# Minibinder replacements against a bacterial protein-tyrosine-phosphatase

Target sequence: MTRILFVCLGNICRSPMAEYLCRKMAAEQGIPLLTASAGTSGWHDGEGMHCGTAEVLESAGIAGNGFVSRQVRRSDFEDYDYLLAMDADNLAELERLFGRHPQKIFLITDLLADAAYDHVPDPWYTGRFNQTRDILTACCRVLLARLAAGQPLRSPSGEAAAGP

Starting binder sequence: SPVTKKELEKAFKKLYKKVLEKYGDVLSKELLKKLRKKFKEFLKNVTARHAKRFMKKMLPHIMHMVEMGDSPKRLKKMLEKAVKFLEEESQ

Modelled complex:
């Protein structure tokens, strides 16, 4: 029902992790959700996810078989209800492509109401895939709670919706 | 803040030297020559946005692949993407 595109730079570390974690968590809660991911670059098009991401998913019982990285395309704006960026650079690229749509296109960490994080760290450089997993898991919990309550992920005035 | 042509040139030369040192025997001479040529053309007409993305995103990404000892096949593919990026000067 709801369709979410997770977006990072290369579509091999952060956004595939979010796609698969959120999908599993939604299924466990019986929440209808379509997840996908893409990159603001095309640098890794056709590649699978990073092995560090695959290891995180495997430890959570999630098979990433068949994942293929891709660049964001213009049809993504119409094909998804939300495009969620991992950091400010990802967001800036989405806004350059599609214009400013703060209720549809925003930072995934904006779901964390107390500003615990202002971006999802890139484990490509940090090597800290478990940290990235923990932050994304926290974001996905808020995301799914709002969907289950029939609430938008972002309020019309740009305020984060209150969590449960 | 704007990235200068001098900073770009310095960063590219550092990357190019490392690529030659670690992969010079296994990468196509044509690819390496093309990369250098397209970078010189890029410097002539680069926009501030395009320069910033090359300096702050693409160069560090490639440098990290080199430092981590990525396969020649994966690095070749990324350098081909870099050539295309440098050719897109007006975007």
């Amino acid at each position: 029902m709801t369709r979410i595109l997770f977006v990072c730079l290369g579509n091999i570390c952060r956004s595939p992790m979010a796609e698969y974690l959120c999908r599993k968590m939604a299924a466990e809660q019986g929440i209808p959700l379509l997840t996908a991911s893409a990159g603001t670059s095309g640098w890794h098009d056709g590649e699978g996810m990073h092995c560090g991401t695959a290891e995180v998913l495997e430890s959570a019982g999630i098979a990433g078989n068949g994942f293929v990285s891709r660049q964001v395309r213009r049809s993504d704006f119409e094909d998804y209800d939300y495009l969620l960026a991992m950091d400010a650079d990802n967001l800036a690229e989405l806004e350059r492509l599609f214009g400013r749509h703060p209720q549809k296109i925003f930072l995934i960490t904006d779901l964390l109401a107390d500003a615990a994080y202002d971006h999802v760290p890139d484990p490509w450089y940090t090597g800290r895939f478990n940290q990235t997993r923990d932050i994304l898991t926290a974001c996905c919990r808020v995301l799914l709670a709002r969907l289950a309550a029939g609430q938008p992920l972002r309020s019309p005035s740009g305020e984060a919706a209150a969590g449960p | 803040s704007p990235v200068t042509k001098k900073e770009l040139e310095k960063a590219f030369k550092k990357l190019y030297k490392k690529v030659l040192e670690k992969y010079g025997d296994v990468l196509s001479k044509e690819l390496l020559k093309k990369l250098r040529k397209k970078f010189k053309e890029f410097l002539k007409n680069v926009t501030a946005r395009h320069a910033k993305r090359f300096m702050k995103k693409m160069l560090p990404h490639i440098m990290h692949m080199v430092e981590m000892g990525d396969s020649p096949k994966r690095l070749k593919k990324m350098l081909e993407k870099a050539v295309k990026f440098l050719e897109e000067e007006s975007q």

All structures and effects described here are computed predictions, and none rests on a binding measurement.

## The binder's third and fourth helices

Step 1 combines R49I, M58K and M78S. In this model, they appear to leave the binder far worse at binding the target. In the starting design, binder R49 forms a salt bridge with target E93 and lies against the like-charged target R96, while binder M58 (helix 3) and M78 (helix 4) rest on target W43. The variant cannot be placed reliably, and no single replacement can be blamed. The starting design remains the current lead.

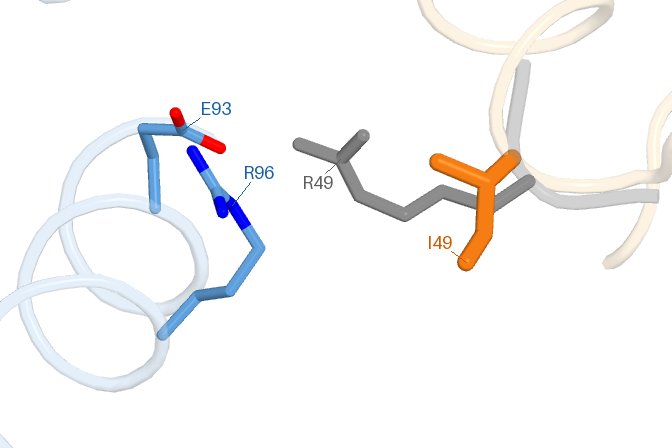
R49I with target E93 and R96; close-ups show the old side chain in gray, the new one in orange and target residues in blue. These views use one predicted model apiece and draw its polar contacts as dashes; the discussion ignores those that don't recur across predictions.

Step 2 introduces R49W, K57R and K81S. The predicted hold on the target is about the same. Binder W49 still meets target R96, shedding both the charge repulsion and the salt bridge to target E93. Binder R57 keeps the salt bridge to target D89 but leaves target W43, and position 81 only grazes the target either way. Gains and losses may cancel, and none of these replacements is kept.

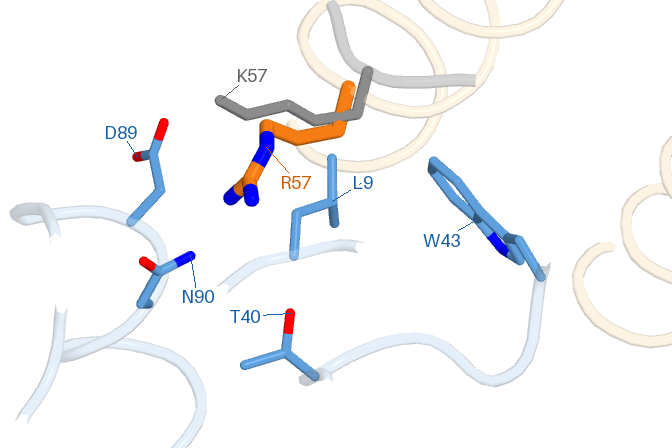
K57R with target L9, T40, W43, D89 and N90.

In step 3, M78H alone is predicted to impair binding severely. The methionine lies against target W43, whereas the histidine variant has no dependable placement. A rigid, polar ring is probably a poor substitute for a flexible nonpolar chain beside the indole. M78 stays.

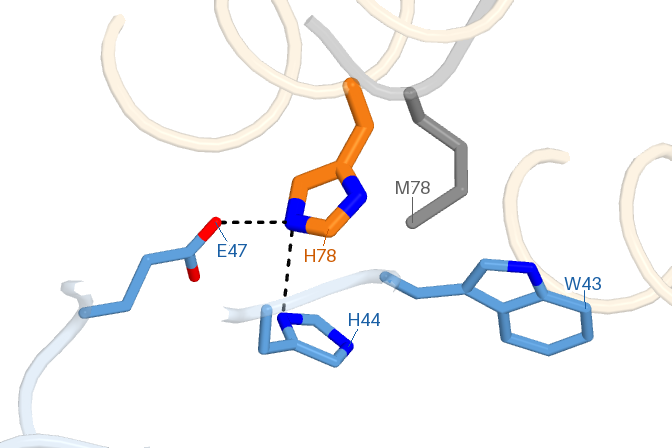
M78H with target W43, H44 and E47.

With R74W in step 4, the binder may well bind much less avidly. Binder R74, in helix 4, forms a salt bridge with target E47 that tryptophan cannot make. Either the lost charge or the added bulk could be why the model settles on no clear complex. R74 is retained.

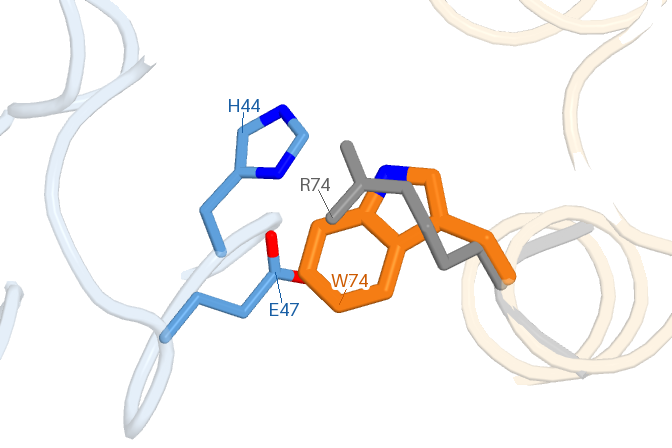
R74W, laid onto the earlier design's pose, with target H44 and E47.

Step 5 makes M78D, which appears in the model to leave a far poorer binder. The contact between methionine and target W43 again gives way to an uncertain arrangement. Burying a short, charged side chain against the indole would be costly, and the replacement is dropped.

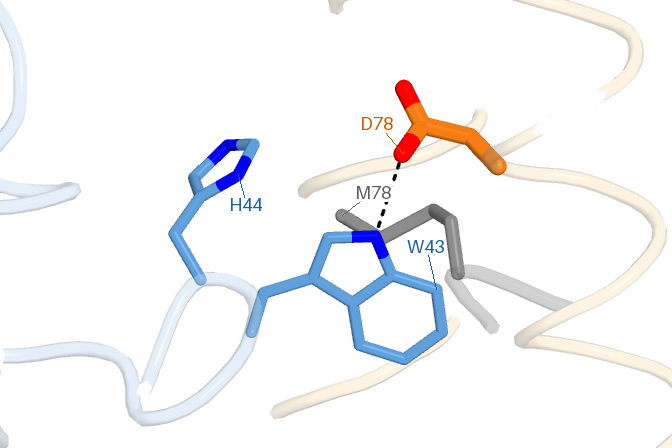
M78D with target W43 and H44.

## Around target W43 and D89

The replacement in step 6 is F85D, and the predicted hold is much tighter. Binder F85, in helix 4, has no consistent target contact, but D85 forms a hydrogen bond with target W43, plausibly accepting it from the indole NH. The gain comes despite the loss of a salt bridge between binder R53 and target E93. This variant becomes the current lead.

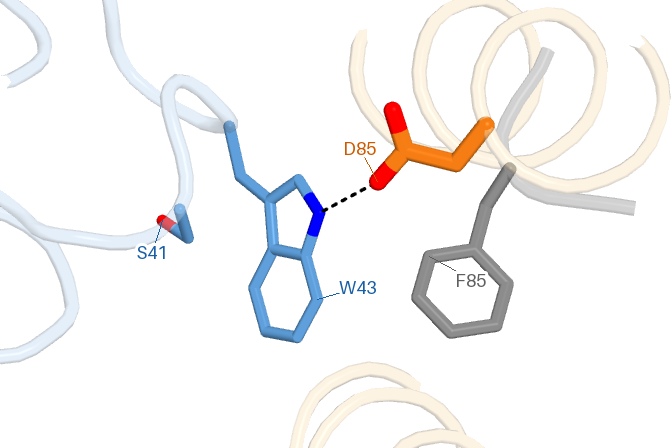
F85D with target S41 and W43.

Introduced together in step 7, M58L, P60V and K81S impair predicted binding. Binder L58 and V60 keep their predecessors' contacts with target W43 and Y125, respectively. Binder K81 lies along W43 in the current lead, whereas S81 only brushes W43 and the adjacent G42.

Helix 3 also changes partners: binder R49 loses target E93 and R96, while binder H50, R53 and F54 gain target R96, D89 and W43, respectively. The decline cannot be assigned to one replacement, and all three are discarded.

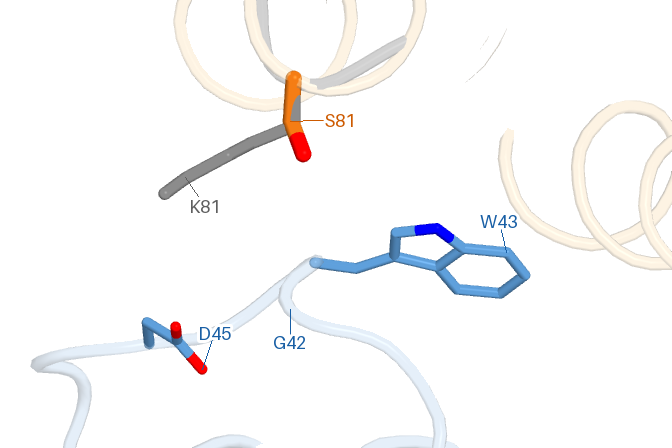
K81S with target G42, W43 and D45.

With K57I in step 8, the binder is expected to bind more avidly. Binder K57 contacts target D89 and forms a salt bridge with it. Isoleucine gives up that bridge but touches target L9 and W43 as well as D89, and neighboring binder K56 now also meets D89. Nonpolar contact seems worth more than charge at position 57, and I57 joins D85 in the current lead.

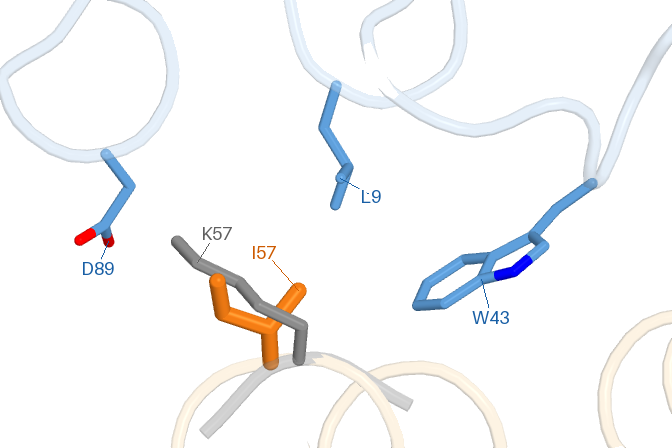
K57I with target L9, W43 and D89.

In the model for step 9, D85R appears to leave the binder far worse at binding. Arginine cannot accept the hydrogen bond from target W43 and finds no stable partner. The salt bridges from binder K56 to target D89 and from binder K77 to target E47 also disappear, although binder H61 gains contact with target H44. D85 stays.

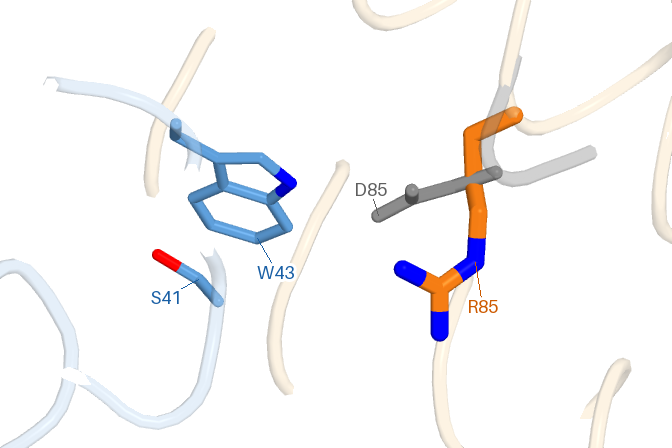
D85R with target S41 and W43.

Step 10 brings H61R, K77Y and D85F, and the computed hold is much looser. In the current lead, binder H61 sits against target W43 and W124 and hydrogen-bonds to target H44, with a backbone hydrogen bond to Y125. Binder K77 engages target E47 and the backbone of D45, and binder D85 bonds to W43.

The variant's position on the target is unresolved. Reversing the favorable F85D probably contributes, but the three effects cannot be separated, and the set is rejected.

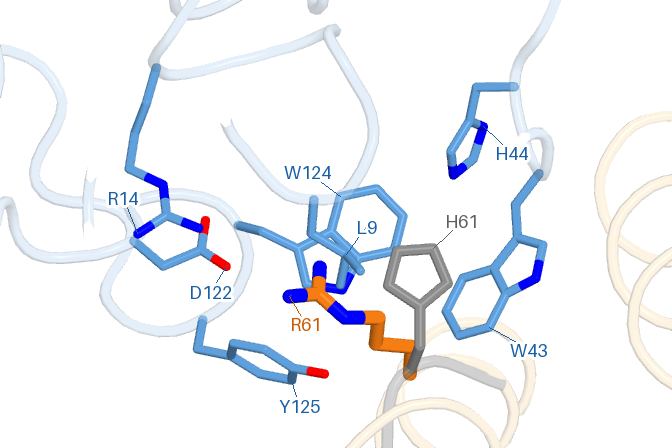
H61R, laid onto the earlier design's pose, with target L9, R14, W43, H44, D122, W124 and Y125.

In step 11, I57F is predicted to weaken binding. Phenylalanine keeps target L9 and D89 but loses W43. Binder K56 loses its close contact with D89 and binder K77 its salt bridge to target E47, while binder H61 gains contact with target H44. The flat ring may fit this space less well than an aliphatic chain, and I57 remains.

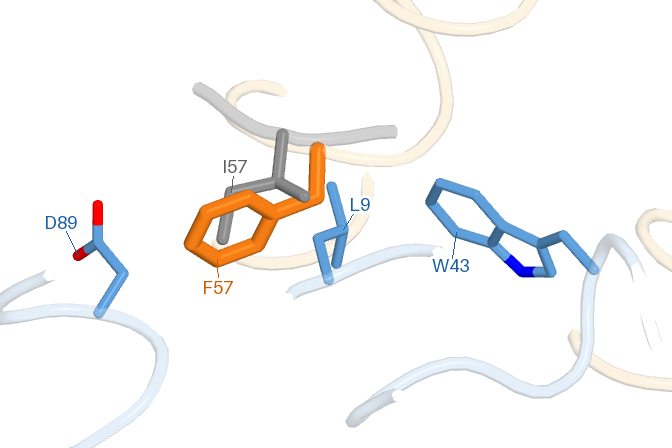
I57F with target L9, W43 and D89.

With D85M in step 12, the binder may well bind far less avidly. Methionine reaches target W43 but replaces the hydrogen bond with nonpolar contact, and binder K56 no longer rests against target D89. Together with the phenylalanine and arginine results, this suggests that position 85 needs a good hydrogen-bond acceptor. The current lead is unchanged.

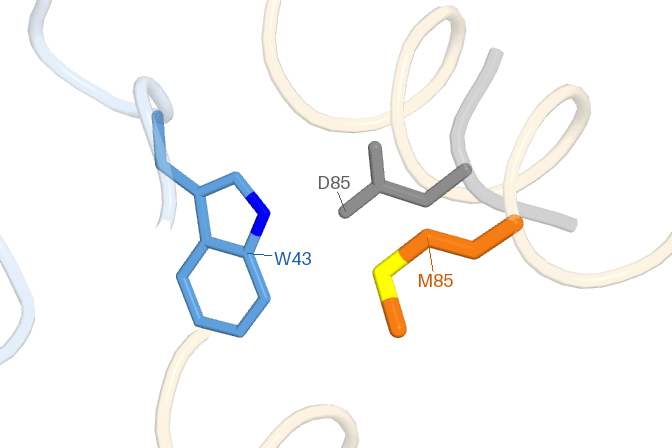
D85M with target W43.

## Target W43 and the flanking R96 and W124 surfaces

Step 13 tests M58N, which in the model appears to leave a much weaker binder. Binder M58 leans on target W43, and with asparagine no trustworthy complex emerges. A short polar amide probably covers the indole poorly, so M58 is kept.

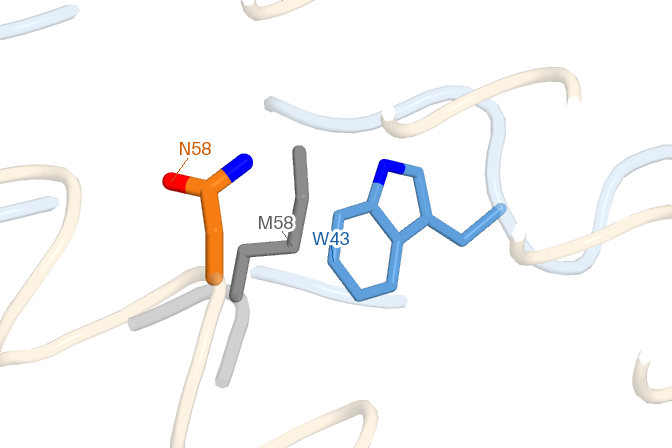
M58N with target W43.

The replacements in step 14 are R49W, I57L and K76E, and the predicted hold is tighter. Binder W49 spreads across target A92, E93 and R96, giving up the salt bridge to E93 but removing a positive charge from beside R96. Binder L57 keeps target L9 and D89 while losing W43, and position 76 has no regular target contact before or after. Binder R53 gains a hydrogen bond to the backbone of target T40, and binder K77 loses its bond to the backbone of target D45.

All three replacements enter the current lead. Tryptophan is chemically well suited to lie against an arginine, but R49W also features in the neutral step 2, and no variant isolates its effect.

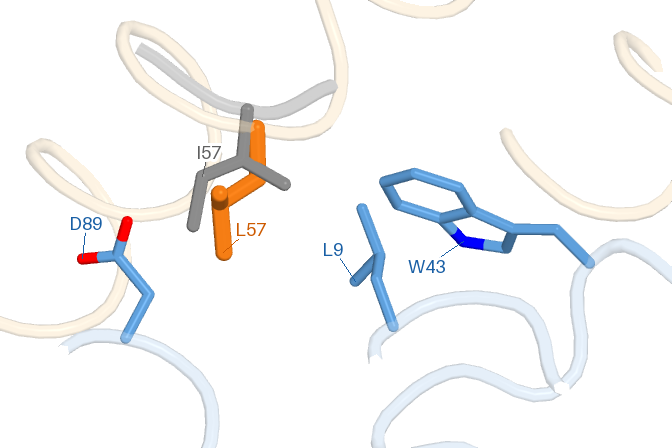
I57L with target L9, W43 and D89.

When introduced in step 15, H61Y impairs predicted binding. Tyrosine preserves the contacts with target W43, W124 and Y125 and the hydrogen bond to target H44, and it adds nonpolar contact with H44 and target L9. However, the hydrogen bond to W124 is lost, and binder L57 no longer reaches L9. The larger ring may crowd a site that histidine fits, and H61 stays.

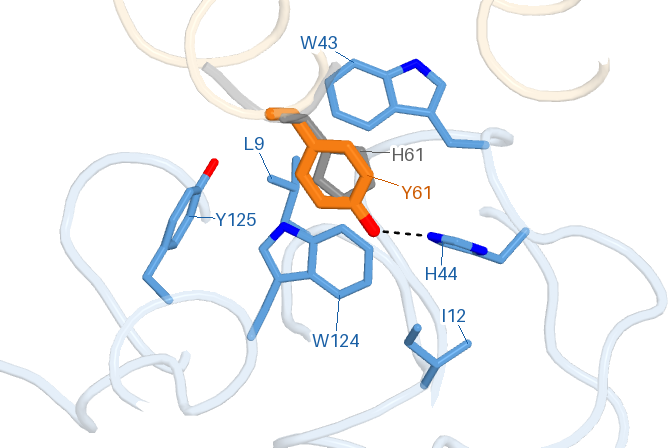
H61Y with target L9, I12, W43, H44, W124 and Y125.

With M58L alone in step 16, the binder is expected to bind much as before. Leucine lies against target W43 as methionine does, suggesting that nonpolar character at a similar size is what counts. It also hints that M58L is not by itself behind the decline in step 7, although the background differs. The current lead keeps M58.

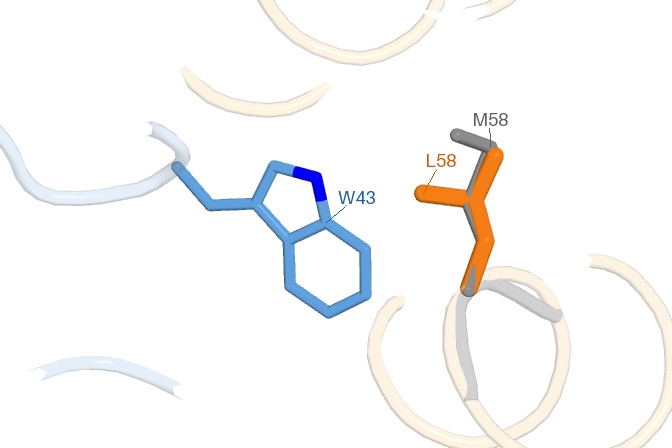
M58L with target W43.

In step 17, M78Q appears to leave the modelled binder far worse at binding. Glutamine still touches target W43, binder H61 gains contact with target H44, and binder K81 adds a hydrogen bond to the backbone of target G42. These contacts do not explain the decline. As with histidine and aspartate, polarity at position 78 is a plausible cause, and M78 is retained.

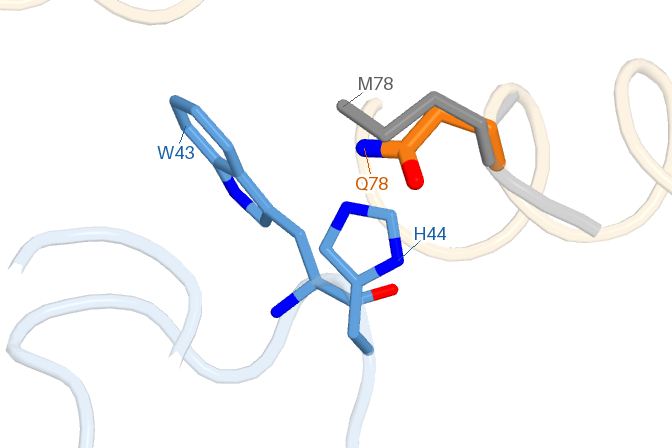
M78Q with target W43 and H44.

## The complete interface

The best design is that of step 14, carrying R49W, K57L, K76E and F85D. It is predicted to bind far better than the starting design, with a confidently modelled interface.

Final binder sequence: SPVTKKELEKAFKKLYKKVLEKYGDVLSKELLKKLRKKFKEFLKNVTAWHAKRFMKLMLPHIMHMVEMGDSPKRLEKMLEKAVKDLEEESQ

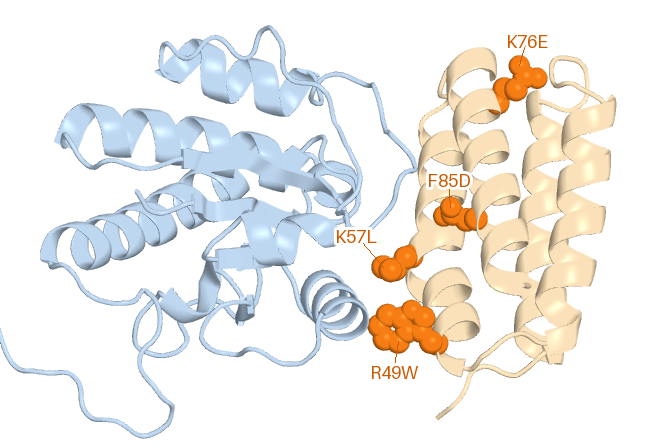
The whole final complex, with the target in pale blue, the binder in pale orange and side chains that differ from the start as orange spheres.

The predictions favor a binder that surrounds target W43. They call for nonpolar side chains at binder positions 58 (methionine or leucine) and 78 (methionine), and for aspartate at 85 to supply a hydrogen bond. Binder K81 also lies along this tryptophan. Histidine is preferred to tyrosine at 61, where it links target W43, H44, W124 and Y125, while the untested binder H64 and M65 extend the cover over W124.

Further along helix 3, the predictions favor a branched aliphatic residue at 57 against target L9, with binder K56 and R53 pairing with target D89 and E93. Tryptophan at 49 is compatible with the surface around target R96, though its own contribution is uncertain.

The models disfavor polar residues at 58 and 78, phenylalanine, methionine or arginine at 85, and larger rings at 57 and 61. Tryptophan at 74 is also disfavored, although the R74 salt bridge is not among the final design's contacts.